Designing a nanobody against an anti-sigma factor antagonist

The target is an anti-sigma factor antagonist from an Actinomycetota bacterium.

Target sequence, possibly a single domain: MPWADDIAIFCQGRAMELDVSSRVGGSGARVNILRCSGNLDLETVDIFTGAALPLLETDGKPLIVDLSGVSFIDSMGLSGLIAALSHAREVELGLDLVVNTERVSRLLSLTGVDVLMPIHESLQGALASN

Starting nanobody, numbered sequentially along the chain: QVKLEESGGGLVQAGRSLRLSCAASEHFSNLLAIGWFRQAPGKERESVAVIHIIGGITSYADSVKGRFTISRDNAKKTLYLQMNSLKPEDTAVYYCAALPLRSRGDFSWGQGTQVTVSS

Here is the predicted structure of the unmutated complex.
């Protein structure tokens, strides 16, 4: 029940917006998409994980995290991505990222995250691979 | 700021092994990630092996998979890199680097240790 945390709806004044949707991937199976906009950091990471983890644990579908709208990410935001990956591995589901900004791409490369999960330049590419 | 000090570099013949050590000034529980990076002459610095403390996930560059092993001793606050079957292309300055949990994405870097692999 999403009553405790109006999770799919962005509140005015927050630095991050989330949008949850579902699409058919290249394999013909449904894939969840979590689109993030704004900042992924200490102040927003719990909002991100509060949306991402249930999609992996209760819905049982692969997840695409679309970071194309993210303009800033720090180490706390990165910890949220790694937590999501850890959960995806526990439940044997795929986790793919969409990244098209230099700041996010550079952080993922510097931390080695880019060798842990697929990274795509577009949502279309991520869907085609699913 | 995390202080990092590498040791164990040197000259070694191809096919042989080296073990690098990195002493950290903080417990690893205060870190998001800690790892080894290298920079060969004329090349960009690249990740070699990284432990992501959150999630317990380890990553390796494709060029070193199966030959290098990253490990740590939490009590000693020490990170290791076991480098087996060394090749001339592994010649580089090797850096220990850590990303604190409460950073803005900036790594703290050691001074580096030279590894030279002769044929």
């Amino acid at each position: 029940m999403p009553w405790a945390d109006d999770i799919a709806i962005f509140c005015q004044g927050r630095a991050m917006e989330l949008d949850v949707s579902s699409r058919v991937g290249g394999s013909g199976a449904r894939v969840n998409i979590l689109r993030c906009s704004g900042n992924l950091d200490l102040e927003t990471v719990d909002i991100f994980t509060g949306a991402a983890l249930p999609l992996l644990e209760t819905d049982g579908k692969p997840l695409i995290v679309d970071l194309s709208g993210v303009s800033f990410i720090d180490s706390m935001g990165l910890s949220g991505l790694i937590a999501a990956l850890s959960h995806a591995r526990e439940v044997e589901l795929g986790l793919d990222l969409v990244v098209n900004t230099e700041r996010v791409s550079r952080l993922l490369s510097l931390t080695g995250v880019d060798v842990l999960m697929p990274i795509h330049e577009s949502l279309q590419g991520a869907l085609a691979s699913n | 700021q995390v202080k990092l000090e590498e040791s164990g570099g040197g000259l070694v013949q191809a096919g042989r092994s080296l073990r690098l050590s990195c002493a950290a000034s903080e417990h690893f529980s205060n870190l998001l990630a800690i790892g080894w990076f290298r920079q060969a002459p004329g090349k960009e610095r690249e990740s070699v092996a990284v432990i992501h403390i959150i999630g317990g996930i380890t990553s390796y560059a494709d060029s070193v998979k199966g030959r290098f092993t990253i490990s740590r001793d939490n009590a000693k606050k020490t990170l290791y890199l076991q480098m087996n079957s060394l090749k001339p292309e592994d010649t580089a300055v090797y850096y220990c680097a850590a990303l604190p949990l409460r950073s803005r994405g900036d790594f703290s870097w050691g001074q580096g240790t030279q590894v030279t692999v002769s044929s």

Everything said here about structure and binding is computed, not measured.

1. With L32V and I57Q, predicted affinity increases sharply, and this becomes the current lead. The starting nanobody has no reliable binding mode, but this one does. Val32 in CDR1 rests against the target's Ser75. Gln57 in CDR2 lies along target residues Ile82, Leu85 and Arg89 and hydrogen-bonds to Ser86 and Arg89. Either mutation could be responsible.

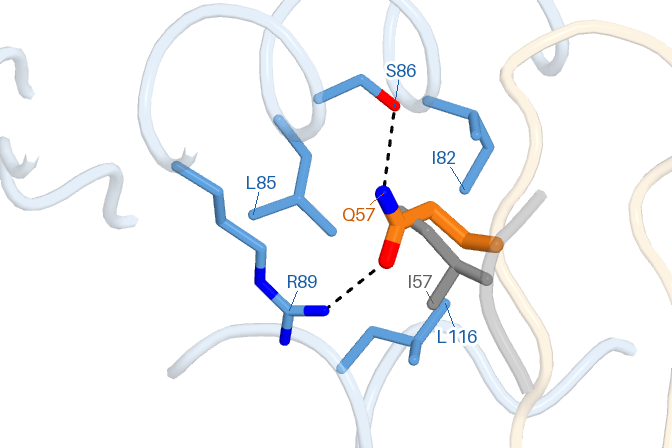
I57Q near target Ile82, Leu85, Ser86 and Arg89, with the old side chain gray, the new one orange and target residues blue. Throughout, dashed lines are the polar contacts of just the one model drawn; a bond that most other predictions lack is treated as absent in the text.

2. Q57I and R104D give a design that is superior by the score, and both are kept. The restored Ile57 gives up the glutamine's hydrogen bonds but touches the same target residues plus Leu116, a largely greasy patch that plausibly suits it. In CDR3, Arg104 lay against the target's Phe72, whereas Asp104 hydrogen-bonds through its backbone to the target's Arg103. Gln57 is evidently dispensable here.

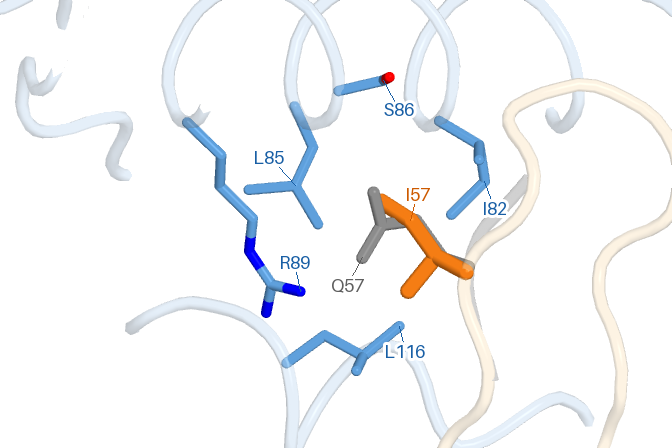
Q57I with target Ile82, Leu85, Ser86, Arg89 and Leu116.

3. H52S and S59Y make the nanobody far less likely to bind, by the model, and are dropped. In the lead's CDR2, His52 contacts the target's Ile82 and Thr111 and hydrogen-bonds to the Thr111 backbone, while Ser59 meets Leu116. The variant cannot be placed reliably. Serine may be too short at 52, or tyrosine too bulky at 59.

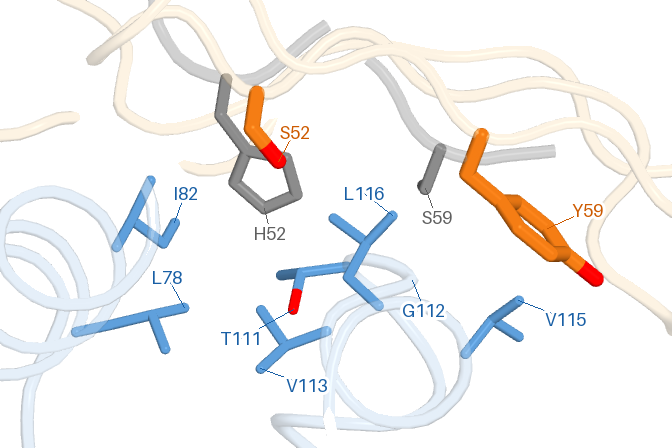
H52S and S59Y around target Ile82, Thr111 and Leu116.

4. The variant with V32Y and G105P is expected to be a much weaker binder, so the lead stands. No dependable complex emerges. Val32 sits directly against the target's Ser75, where a tyrosine ring may not fit. Gly105 in CDR3 only grazes target Asp74, Ser75, Arg103 and Leu107, but proline could deny the loop a shape that glycine allows.

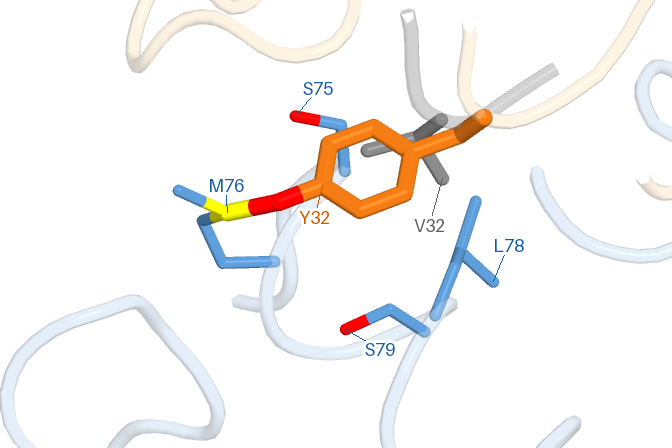
V32Y beside target Ser75, Met76, Leu78 and Ser79.

5. Three CDR3 mutations, L99Q, R102A and S103R, decrease predicted affinity steeply and are discarded. In the lead, Leu99 leans on the target's Ser75, Arg102 touches Leu42, and the backbone of Ser103 hydrogen-bonds to Ser75. Changing all three leaves the binding mode unresolved. This stretch probably anchors the loop, though no single culprit stands out.

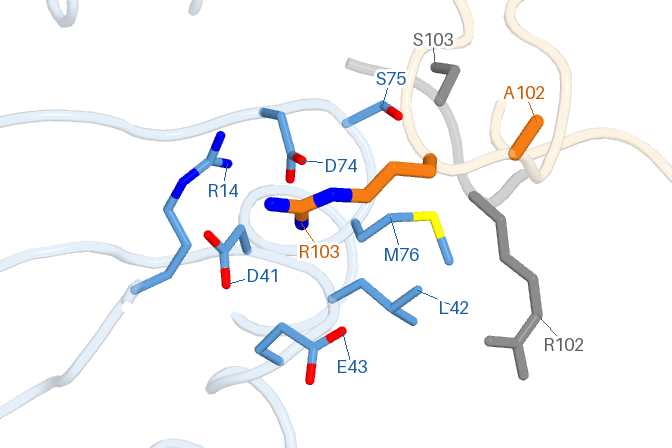
R102A and S103R near target Leu42, Asp74, Ser75 and Met76.

6. Combining G55N, S59Y and F107Y is far inferior by the score, and the lead is unchanged. Again no convincing complex forms. Gly55 in CDR2 skims the target's Ile82 and Ser86, and Phe107 in CDR3 rests on Leu110 and Thr111, where an extra hydroxyl may be unwelcome. S59Y has now appeared in two large losses, making bulk beside the target's Leu116 a suspect.

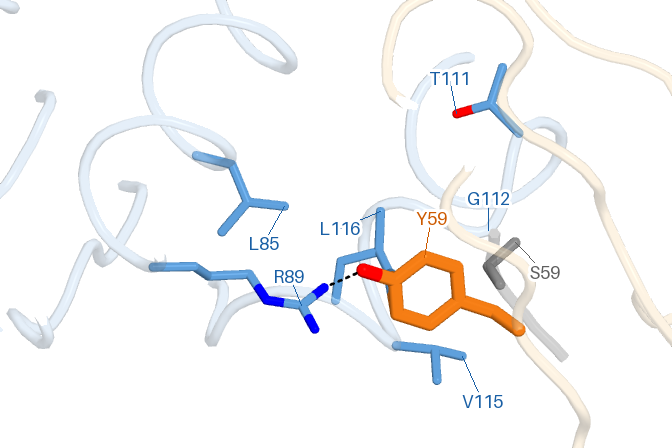
S59Y with target Thr111, Gly112, Val115 and Leu116.

7. With I57R and G105P, the model finds binding much less likely, and neither is retained. The nanobody has no settled position on the target. Arginine would bring a positive charge to the mostly nonpolar patch under Ile57, close to the target's own Arg89. However, G105P also appeared in step 4 and could account for both losses.

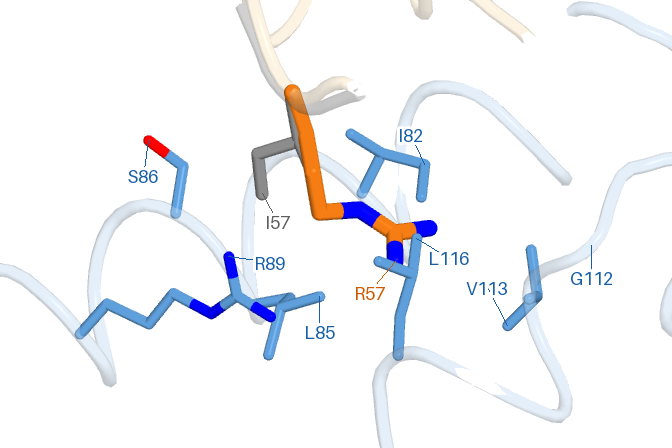
I57R, laid onto the earlier design's pose, near target Ile82, Leu85, Arg89 and Leu116.

8. L101S and R102Y in CDR3 increase predicted affinity, giving a new lead. Position 101 only brushes the target's Ser75 and Met76 with either side chain. Tyr102 keeps the arginine's contact with target Leu42, adds Met76, and hydrogen-bonds through its backbone to Ser75. An aromatic ring against two hydrophobic side chains is the likelier source of the gain, which comes despite Ile57 losing the target's Ile82.

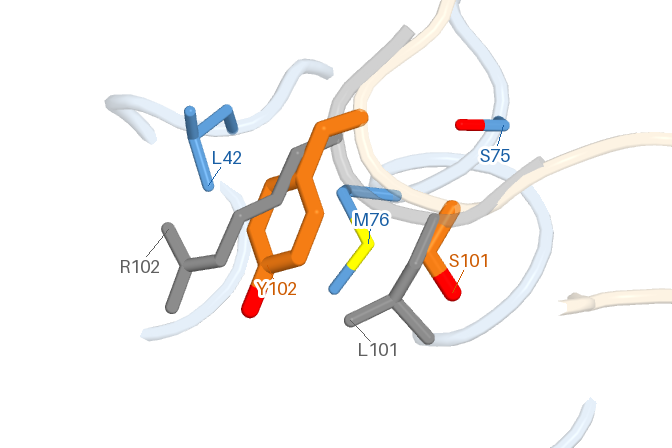
L101S and R102Y with target Leu42, Ser75 and Met76.

9. L31F and H52F leave predicted affinity about the same, so the lead stays. Position 31 in CDR1 has no lasting target contact before or after. Phe52 trades the histidine's hydrogen bond for wider nonpolar coverage, adding target Val113 and Leu116 to Ile82 and Thr111. Losses elsewhere may offset this: the nanobody's Val50, Ile54 and Tyr102 part from target Thr111, Ser79 and Leu42, respectively.

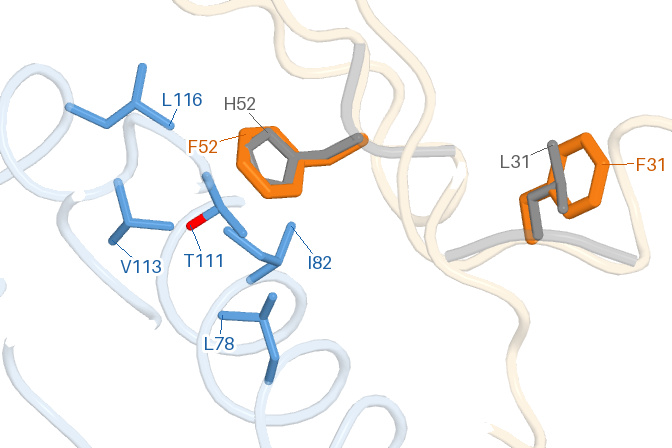
L31F and H52F, shown with target Ile82, Thr111, Val113 and Leu116.

10. L99Y with S103N yields an expected weaker binder and is set aside. Tyr99 reaches beyond the target's Ser75 to Asp74, Leu78 and Leu107, and hydrogen-bonds to the Ser75 backbone. But Asn103 loses the backbone hydrogen bonds that Ser103 made to Ser75, and Tyr102 loses its own, along with its Leu42 contact. The loop's backbone grip seems worth more than the added side-chain contacts.

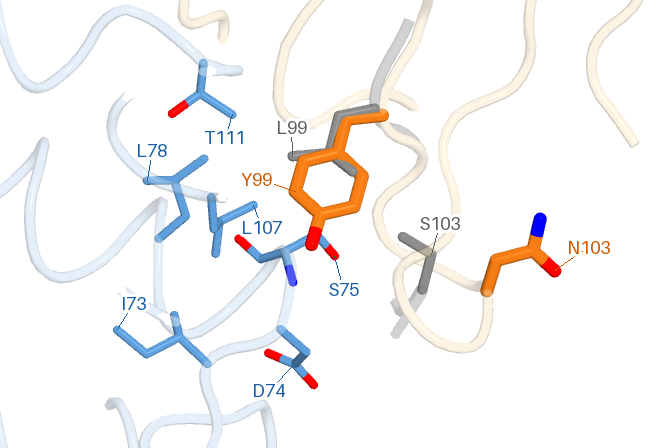
L99Y and S103N near target Asp74, Ser75, Leu78 and Leu107.

11. A33L, H52F and T58I together are superior by the score and all go forward. Ala33 in CDR1 made no persistent contact, but Leu33 reaches the target's Thr111. Phe52 repeats the gains and accompanying losses of step 9, and position 58 in CDR2 still only grazes target Leu116. Ser101 gains a backbone hydrogen bond to target Ser75. Since H52F brought no net gain alongside L31F, Leu33 is a plausible contributor, though it is not isolated.

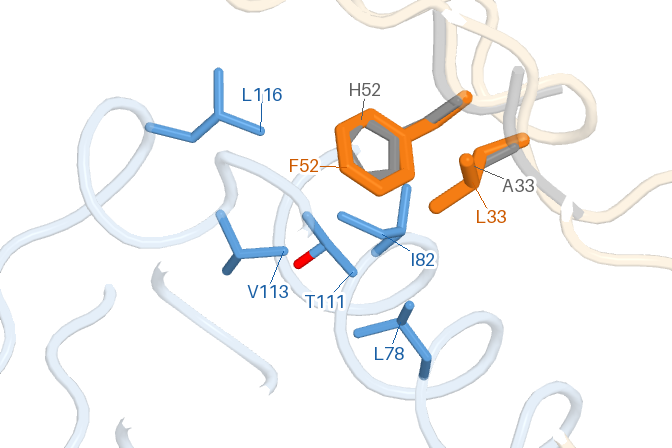
A33L and H52F with target Ile82, Thr111, Val113 and Leu116.

12. Predicted affinity decreases greatly with F52T and S59I, and both are rejected. Thr52 retains only the target's Ile82, giving up Thr111, Val113 and Leu116. Ile59 adds Val113 to its Leu116 contact, while framework Phe37 comes away from target Leu110. As in step 3, shrinking 52 while enlarging 59 fares badly, perhaps because a ring is needed to fill this hydrophobic site.

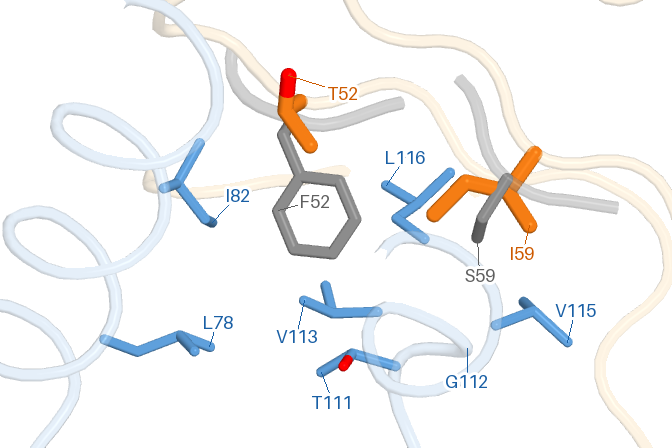
F52T and S59I among target Ile82, Thr111, Val113 and Leu116.

13. G56D and F107L make binding more likely, by the model, and this design becomes the lead. Position 56 in CDR2 has no regular target contact either way. The nanobody's Leu107 keeps target Leu110 but releases Thr111. Meanwhile, Ile54 gains target Ile82, and Tyr102 recovers Leu42 and makes a backbone hydrogen bond to Ser75 as Ser101 loses one. The mutated residues' own contacts do not explain the gain, though the smaller leucine may let the loops settle better.

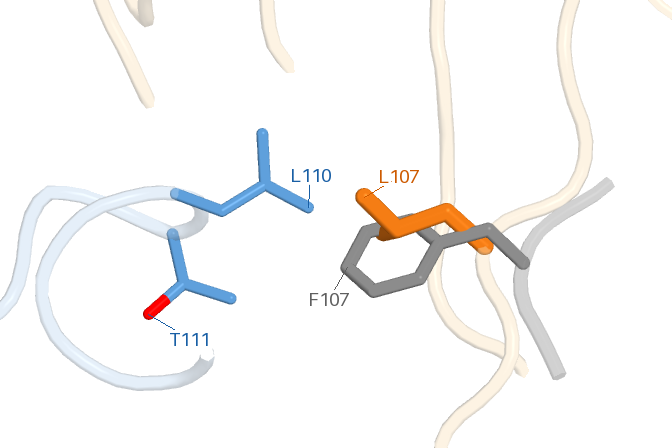
F107L beside target Leu110 and Thr111.

14. L33Y plus I54T is far inferior by the score and is not kept. The lead's Leu33 and Ile54 touch target Thr111 and Ile82, respectively, whereas the variant has no trustworthy binding mode. Tyrosine may overfill the space at 33, and threonine offers less nonpolar surface at 54.

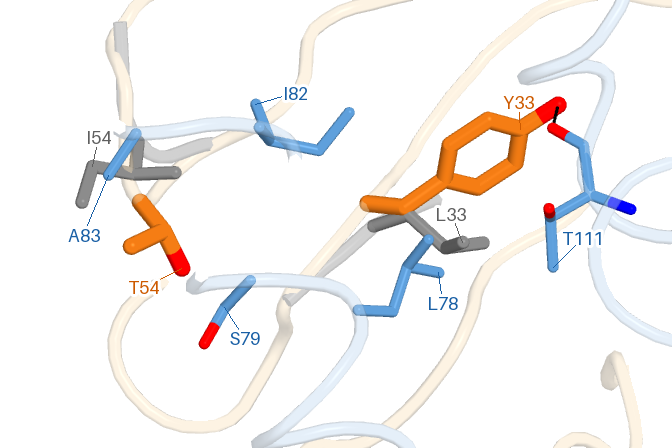
L33Y and I54T near target Ser79, Ile82 and Thr111.

15. V32S, I54N and I57F produce what is expected to be a far weaker binder, leaving the lead in place. Ser32 replaces valine's packing against target Ser75 and Ser79 with hydrogen bonds, and Asn54 leaves Ile82 to hydrogen-bond to the Ser79 backbone. Phe57 adds target Ile82 and Arg89, but Ser103 loses its backbone-to-backbone bond with Ser75. The new polar contacts may not repay the cost of shedding water and losing hydrophobic packing.

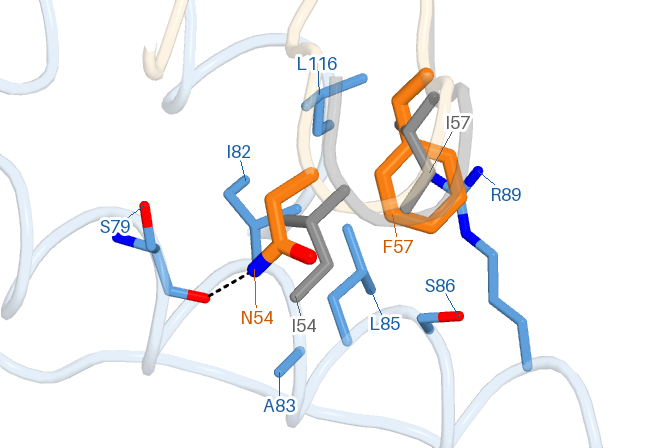
I54N and I57F along target Ser79, Ile82, Leu85, Ser86 and Arg89.

16. With V50I and I57V, predicted affinity decreases markedly, and neither is adopted. Position 50 in CDR2 stays at the fringe of the target's Thr111. The shorter Val57 keeps target Leu116 and picks up Ile82, but loses Leu85 and Ser86. Over in CDR3, Tyr102 loses Leu42, Met76 and its bond to Ser75, suggesting that these small mutations shift how the whole nanobody sits.

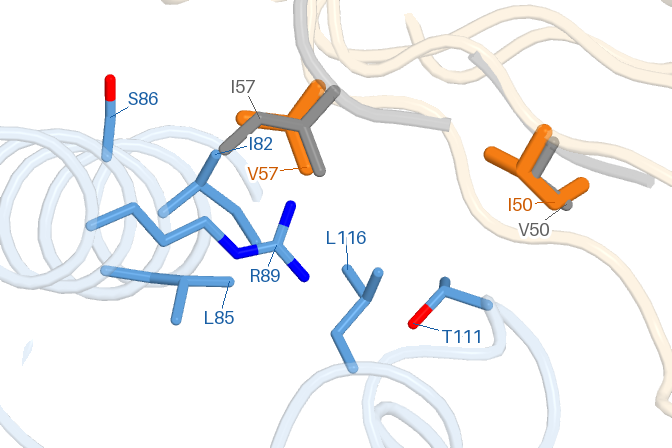
V50I and I57V with target Ile82, Leu85, Ser86, Thr111 and Leu116.

The best design comes from step 13. It carries L32V, A33L, H52F, G56D, T58I, L101S, R102Y, R104D and F107L, has a confidently modelled interface, and is far superior to the start by the score.

Final nanobody: QVKLEESGGGLVQAGRSLRLSCAASEHFSNLVLIGWFRQAPGKERESVAVIFIIGDIISYADSVKGRFTISRDNAKKTLYLQMNSLKPEDTAVYYCAALPSYSDGDLSWGQGTQVTVSS

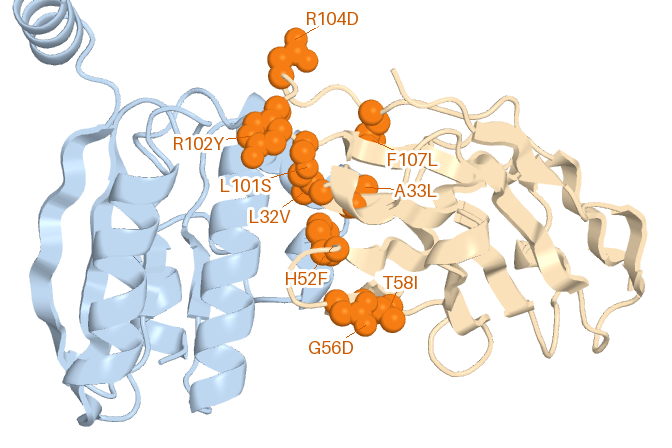
The whole final complex, with the target pale blue, the nanobody pale orange and side chains that differ from the start as orange spheres.

So what does this target want? The predictions favor hydrophobic side chains of the right size over its mostly helical face. On the nanobody, that means a ring at 52, with phenylalanine covering target Ile82, Thr111, Val113 and Leu116. It also means isoleucines at 54 against Ile82 and at 57 against Leu85, Ser86 and Leu116, a compact Val32 against Ser75 and Ser79, and Leu33 against Thr111. The nanobody's Leu107 and framework Phe37 and Trp109 gather around target Leu110.

The favored polar anchor is the target's Ser75, held by backbone hydrogen bonds from the nanobody's Pro100, Tyr102 and Ser103, with Leu99 alongside. The Tyr102 ring also covers target Leu42 and Met76.

The predictions argue against small polar residues at nanobody positions 32, 52 and 54, tyrosine at 32 or 33, enlarging Ser59, replacing Ile57 or Ser103, and proline at 105. Each was tried only alongside other mutations, so these are warnings rather than rules. Extra contacts at one position count for little when the CDR3 hold on the target's Ser75 loosens.